# Interface mutations in a minibinder against a PqqD family protein

Target, a PqqD family protein from Thermodesulfobacteriota: MKDTQKPIVNTTYTVEKFDDEILLYTEAGTQAVYLNDTAHTVWLLCKEDMTVGQMVQYLEQQYPEQQKLIRGDVTGALETLLENGVIGFTDED

Starting binder: SNEEEVEEGRERFFRLLIVGETLLEYLVEEFRRGDPTARERIERIDRVVAEGIESYRAFLREKGASMSEEDRRRLEEFLRNFEEKLREIQ

Predicted starting complex, target first:
Amino acid sequence: MKDTQKPIVNTTYTVEKFDDEILLYTEAGTQAVYLNDTAHTVWLLCKEDMTVGQMVQYLEQQYPEQQKLIRGDVTGALETLLENGVIGFTDED
Amino acid sequence: SNEEEVEEGRERFFRLLIVGETLLEYLVEEFRRGDPTARERIERIDRVVAEGIESYRAFLREKGASMSEEDRRRLEEFLRNFEEKLREIQ
Repeated sequence: MKDTQKPIVNTTYTVEKFDDEILLYTEAGTQAVYLNDTAHTVWLLCKEDMTVGQMVQYLEQQYPEQQKLIRGDVTGALETLLENGVIGFTDED
Repeated sequence: SNEEEVEEGRERFFRLLIVGETLLEYLVEEFRRGDPTARERIERIDRVVAEGIESYRAFLREKGASMSEEDRRRLEEFLRNFEEKLREIQ
């Protein structure tokens, strides 16, 4: 996963609340995806037309105490979203 | 129309089941990792699902409709899988 890559959100996913829990749901695949707080934050940033590098830089600025962990957390969240079909990537050279 | 309302209700119901099963799978894993909040959250999910099933049955009765055989089998399979997961935490 390269810093120049930009996630593209699958717009068929919507937020679903189940009691006090939050998930994403799509009727296109009749699928739900649980998002922890980090993945939910990353998903929201994906909607802001950011590259991976931009997301990491933004979050490192917001959470300087956790700076060493941010890249791993972001890339892990993006991998989860990608595996579940919530996002895709286009390569930018 | 009544047919549109029944189909919309069916879609909402099976969405509830899919979301509930996904959440249960996640919470059972968290329980196994020692998350102290997982058991109570699982119990709430179980109640929400049970209430949803009863509400859907009441909805169908009100509309004079019934589940297709395919939908009935789908619900039965869901319940078997759901109960199996619940047993994994006891």

All structures and mutational effects described here are computed predictions, not measurements.

## The middle of helix 1

Round 1 introduces Leu23→Pro/Tyr26→Phe into the starting binder, which serves as the template until a better variant replaces it. Binder Leu23 rests against target Phe18, Glu21, Leu23 and Tyr34, and binder Tyr26 against target Tyr34. The variant is predicted to bind far less tightly than the template. It cannot be placed reliably on the target; proline may distort the helix, although the two mutations are not separated.

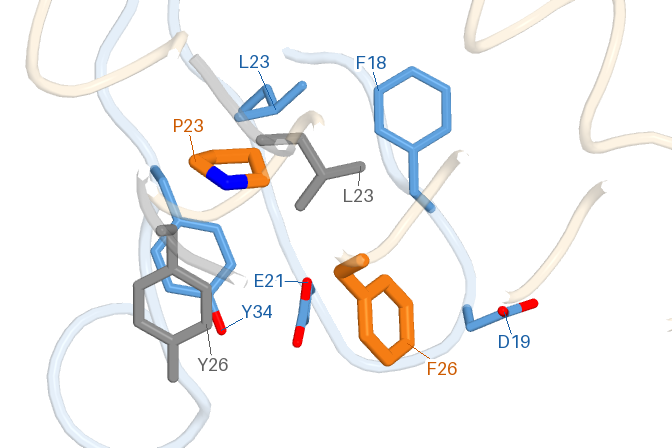
Leu23→Pro/Tyr26→Phe, with old side chains in gray, new ones in orange, and target residues including Phe18, Leu23 and Tyr34 in blue. Throughout, dashed lines are the polar contacts of just the one model drawn; the text follows the consensus of the predictions, so the two can differ.

Round 2 tests Val19→Phe/Leu23→Asn, replacing two side chains that both touch target Phe18 and Leu23. With this pair built in, the binder is expected to be a much looser partner. No dependable binding geometry emerges. Crowding by phenylalanine or a polar amide on a hydrophobic patch could be responsible.

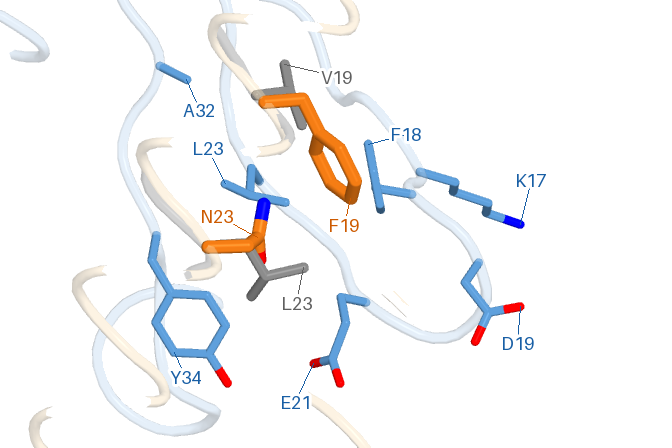
Val19→Phe/Leu23→Asn, overlaid on the template's pose beside target Phe18, Leu23 and Tyr34.

Round 3 combines Arg15→His/Val19→Leu. Binder Arg15 lies against target Tyr25 and forms a salt bridge with Glu27, while binder Val19 meets target Phe18 and Leu23. In the modelled complex, the variant binds about as favorably as the template, which is retained. His15 keeps target Tyr25 and trades the salt bridge for a hydrogen bond to Glu16, while Leu19 adds target Glu16 and Tyr25. Gains and losses may cancel.

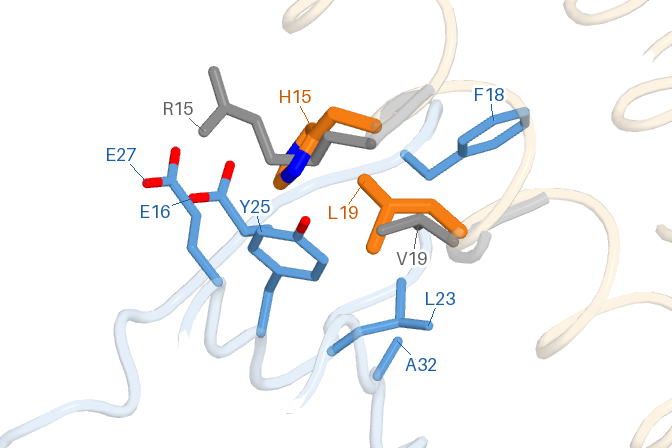
Arg15→His/Val19→Leu near target Glu16, Phe18, Tyr25 and Glu27.

Round 4 makes Thr22→Ile, where the threonine sits against target Leu23 and Ala32. The resulting complex is predicted to be far less stable. The binder's placement becomes uncertain, suggesting that this site needs threonine's small size, its hydroxyl, or both.

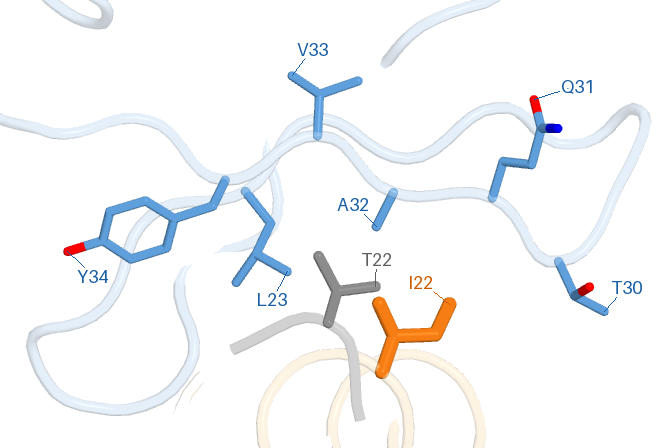
Thr22→Ile near target Leu23, Ala32 and Val33.

## Both helices around target Phe18 and Asp19

Round 5 places Val48→Lys in helix 2, where the valine touches target Phe18 on a strand and Asp19 in the adjoining loop. Predicted affinity improves greatly, and the variant becomes the template. Lys48 keeps both contacts, and binder Val19 now reaches target Glu16. Lysine plausibly offers a hydrocarbon stem to the ring and a positive charge to the acidic loop, although it forms no salt bridge in the model.

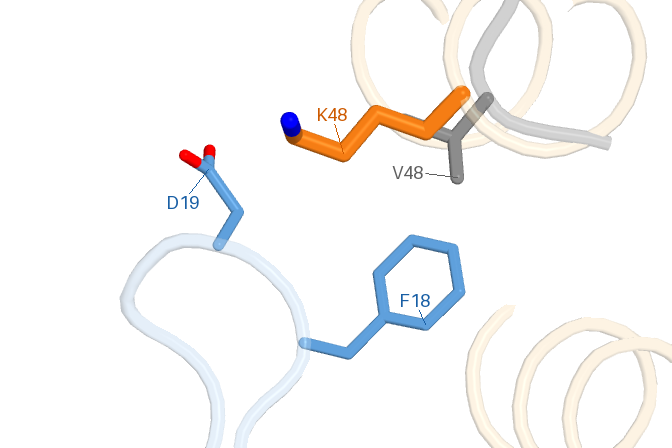
Val48→Lys beside target Phe18 and Asp19.

Round 6 introduces Arg15→Phe/Ile45→Glu. In this template, binder Arg15 touches target Tyr25 and pairs with Glu16, while Ile45 of helix 2 leans on target Phe18. The variant is expected to bind far less tightly. No reliable complex is obtained, perhaps because a salt bridge is removed, a carboxylate is set against an aromatic ring, or both.

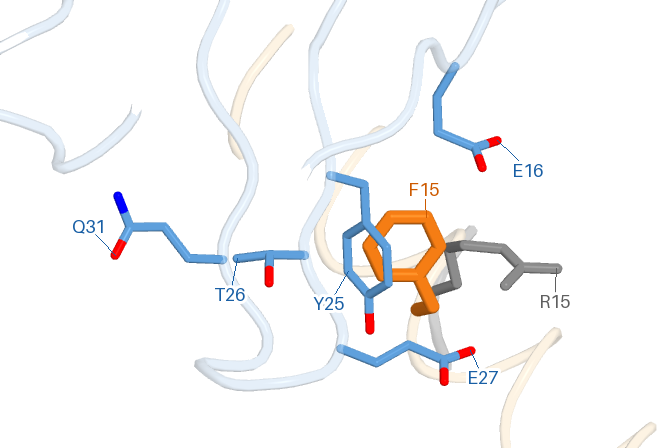
Arg15→Phe, overlaid on the template's pose near target Glu16, Tyr25 and Glu27.

Round 7 tests Thr22→Asn/Lys48→Ile. The threonine contacts target Leu23 and Ala32, and the lysine target Phe18 and Asp19. With both replaced, the target is predicted to find the binder a much looser partner. Asn22 retains only target Ala32, Ile48 keeps its neighbors but lacks the charge, and binder Val19 gains target Tyr25. Either mutation could account for the decline.

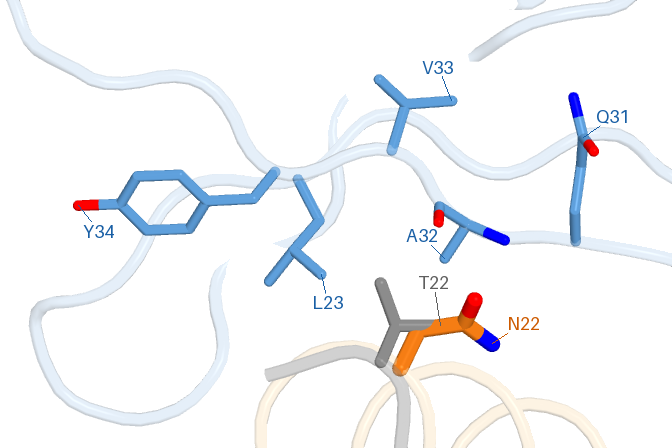
Thr22→Asn near target Leu23 and Ala32.

Round 8 makes Lys48→His alone, at the same contact with target Phe18 and Asp19. The modelled variant binds less favorably than the template. His48 still touches both, and binder Arg44 and Val49 add packing on target Asp19 and Phe18, respectively. Since the contacts do not explain the loss, the likelier cause is that histidine is mostly uncharged.

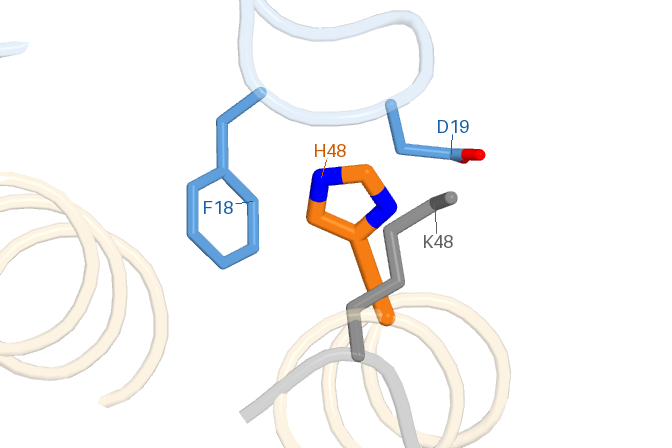
Lys48→His beside target Phe18 and Asp19.

Round 9 combines Leu23→Phe/Arg41→His. The leucine touches target Phe18, Glu21, Leu23 and Tyr34, while Arg41 of helix 2 forms a salt bridge with target Glu21 and a hydrogen bond to Tyr34. If the binder acquires both mutations, the complex is expected to be far less stable. Phe23 loses target Leu23, and His41 gives up both partners for a hydrogen bond to target Asp19, which binder Ile45 also now touches. A poorly fitting ring and the lost charge pair may each contribute.

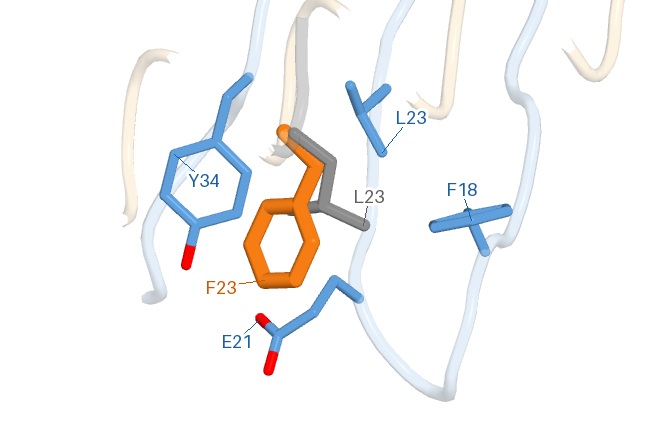
Leu23→Phe among target Phe18, Glu21, Leu23 and Tyr34.

## The surface around target Glu16, Tyr25 and Glu27

Round 10 introduces Arg15→Leu/Lys48→His, replacing the arginine at target Glu16 and Tyr25 and the lysine at target Phe18 and Asp19. Computed affinity declines sharply. Leu15 keeps only target Tyr25, His48 keeps only target Phe18, and binder Val19 loses target Glu16. The drop exceeds that for Lys48→His alone, suggesting that the charge or reach of Arg15 matters.

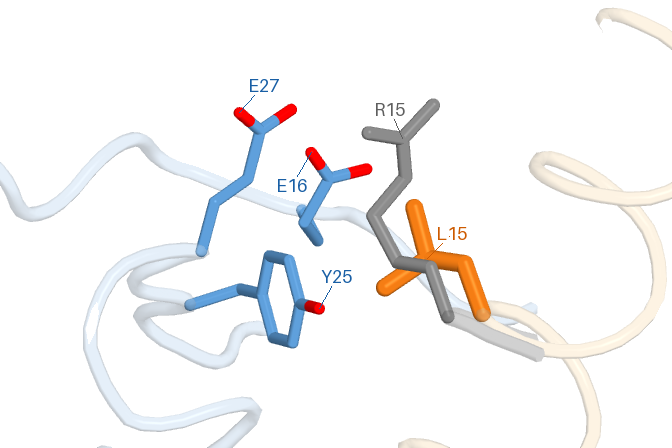
Arg15→Leu near target Glu16, Tyr25 and Glu27.

Round 11 tests Arg12→Ala/Val19→Leu in helix 1. Arg12 makes no persistent contact with the target, whereas Val19 touches target Glu16, Phe18 and Leu23. The variant is predicted to bind more tightly and becomes the template. Ala12 likewise has no lasting contact, while Leu19 extends to target Tyr25. Fuller packing is a plausible reason, but neither mutation is isolated, and the same leucine brings no net gain alongside His15 in round 3.

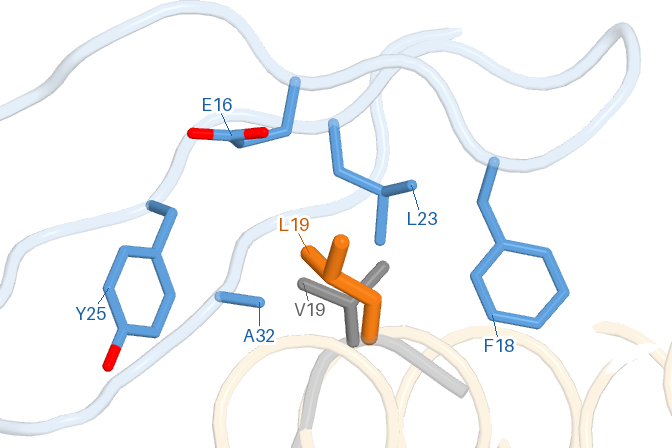
Val19→Leu near target Glu16, Phe18, Leu23 and Tyr25.

Round 12 makes Leu19→Tyr, replacing the leucine that spans target Glu16, Phe18, Leu23 and Tyr25. With tyrosine installed, the binder is expected to be a looser partner. The ring adds target Ala32, but binder Arg15 loses its salt bridge to target Glu16, binder Ile18 leaves target Tyr25, and binder Glu11 is no longer near target Glu27. The extra bulk probably shifts this part of the helix.

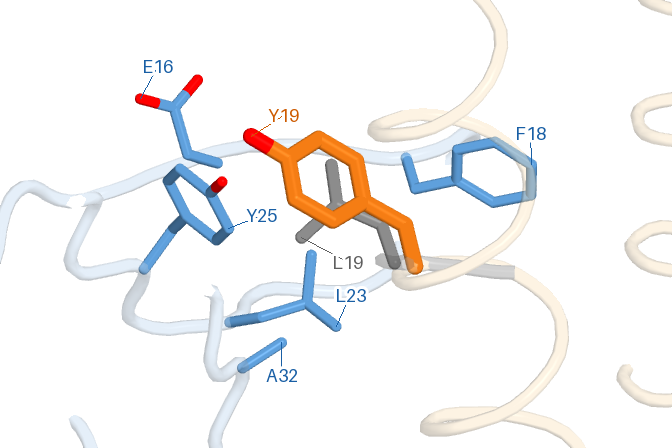
Leu19→Tyr near target Phe18, Leu23, Tyr25 and Ala32.

Round 13 introduces Glu11→Arg in helix 1, where the glutamate lies near the similarly charged target Glu27. In the model, the variant binds about as favorably as the template and is not carried forward. Arg11 forms a salt bridge with target Glu27, which may be worth little if water screens the pair.

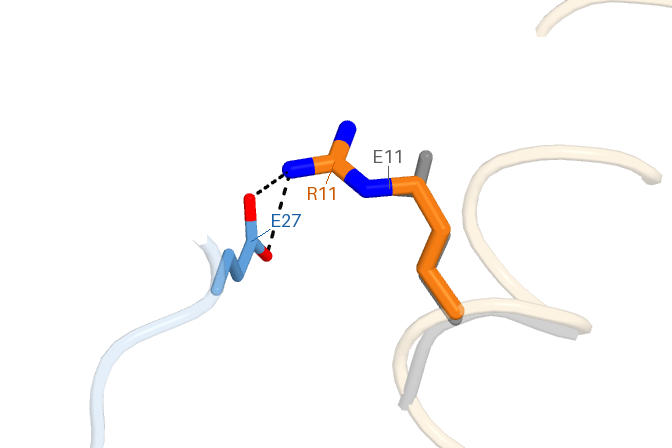
Glu11→Arg beside target Glu27.

Round 14 tests Ile18→Val, shortening a helix 1 side chain that touches target Tyr25 and Thr30. The complex is predicted to be about as stable as before, so the template stands. Val18 keeps both contacts and adds target Gln31, while binder Arg15 loses a salt bridge to target Glu27. Either branched side chain appears adequate.

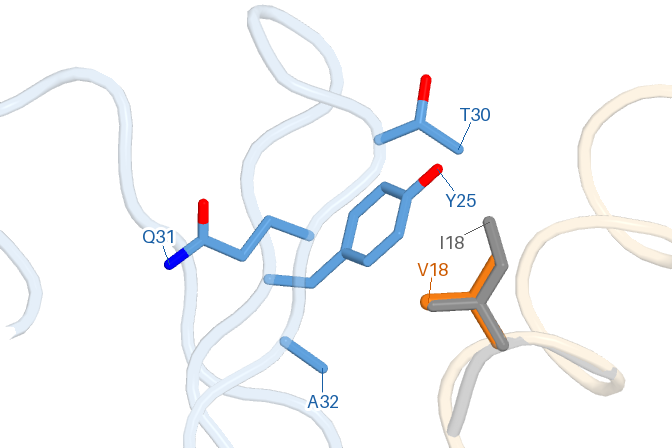
Ile18→Val near target Tyr25, Thr30 and Gln31.

## The surface around target Glu21 and Tyr34

Round 15 combines Glu11→Arg/Leu23→Ala. The glutamate lies near target Glu27, and the leucine touches target Phe18, Glu21, Leu23 and Tyr34. Predicted affinity improves, and the variant becomes the template. Arg11 again pairs with target Glu27, while Ala23 only grazes target Leu23 and Tyr34. Binder Thr22, Leu27 and Val49 gain target Val33, Glu21 and Phe18, respectively. Because Glu11→Arg alone is neutral, alanine appears to make the difference, at least alongside Arg11, perhaps by letting the helices settle closer to the target.

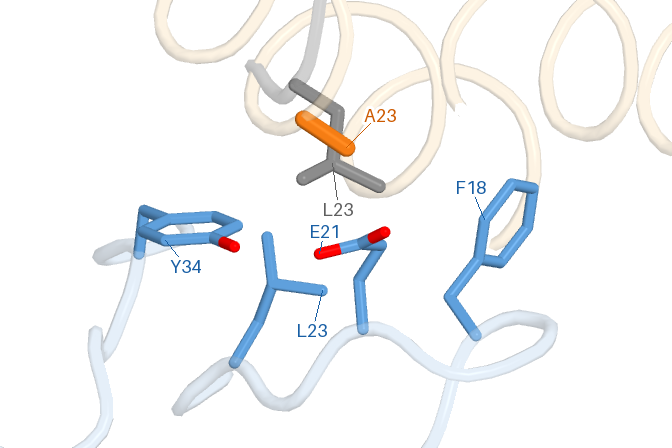
Leu23→Ala among target Phe18, Glu21, Leu23 and Tyr34.

Round 16 introduces Tyr26→Val/Arg41→Glu. Both original residues contact target Tyr34, and the arginine also pairs with target Glu21. The variant is expected to bind far less tightly than the template. Its position on the target is unresolved; repulsion from target Glu21 and loss of the aromatic contact are both plausible causes.

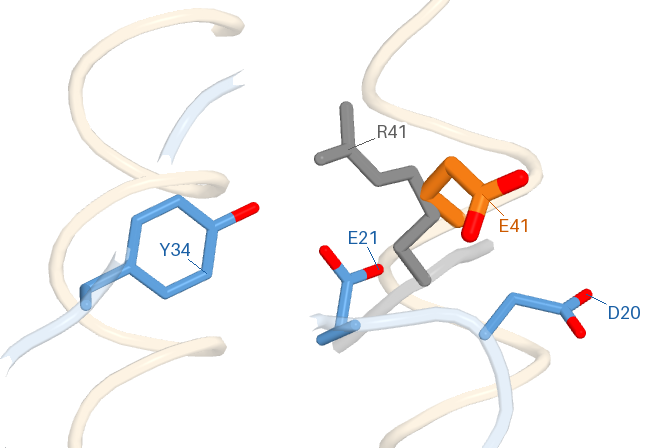
Arg41→Glu, overlaid on the template's pose near target Asp20, Glu21 and Tyr34.

Round 17 makes Tyr26→Leu alone, removing the ring that rests on target Tyr34. This mutation is predicted to make the binder a looser partner and is not kept. Leu26 still touches target Tyr34, and binder Ala23 now sits against target Leu23. The contacts offer no clear explanation, though a flat ring may cover the target's tyrosine better than leucine does.

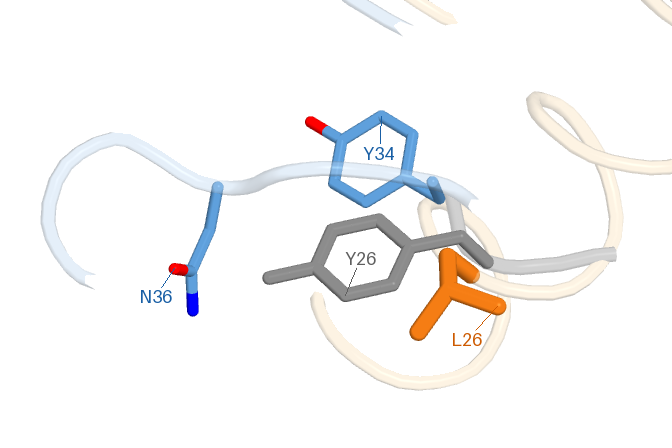
Tyr26→Leu beside target Tyr34 and Asn36.

## The interface as a whole

The best design is the round 15 variant, which carries Glu11→Arg/Arg12→Ala/Val19→Leu/Leu23→Ala/Val48→Lys. Its interface is modelled with confidence, and it is predicted to bind far better than the starting binder.

Final binder: SNEEEVEEGRRAFFRLLILGETALEYLVEEFRRGDPTARERIERIDRKVAEGIESYRAFLREKGASMSEEDRRRLEEFLRNFEEKLREIQ

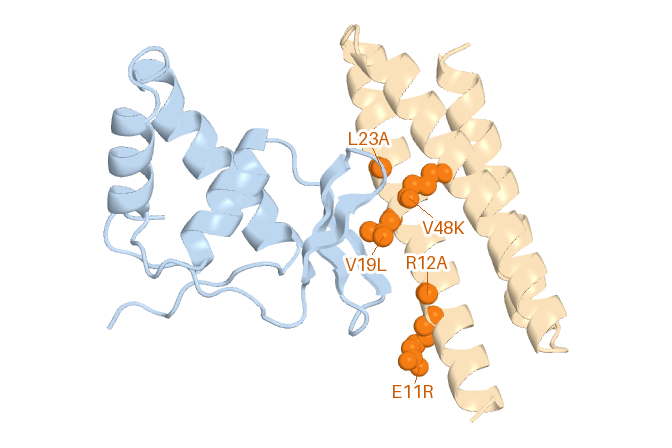
The final complex, with the target in pale blue, the binder in pale orange, and side chains that differ from the start as orange spheres.

The predictions favor a closely fitted, largely hydrophobic center. Binder Leu16, Leu19, Ile45 and Val49 gather around target Phe18, with a medium aliphatic side chain preferred to an aromatic one at binder position 19. Elsewhere on helix 1, they favor isoleucine or valine at 18, threonine at 22, a small alanine at 23, and tyrosine at 26 against target Tyr34.

Around this center, they favor positive charges facing the target's acidic loops: binder Arg15 toward target Glu27, binder Arg41 toward target Glu21, and binder Arg44 and Lys48 toward target Asp19. Lys48 has the clearest support, whereas Arg11 adds little alone and Arg44 is untested.

Single mutations argue against tyrosine at binder position 19, isoleucine at 22, leucine at 26 and histidine at 48. Paired mutations argue, less certainly, against proline, asparagine or phenylalanine at 23, hydrophobic replacements at 15, and acidic side chains at 41 or 45.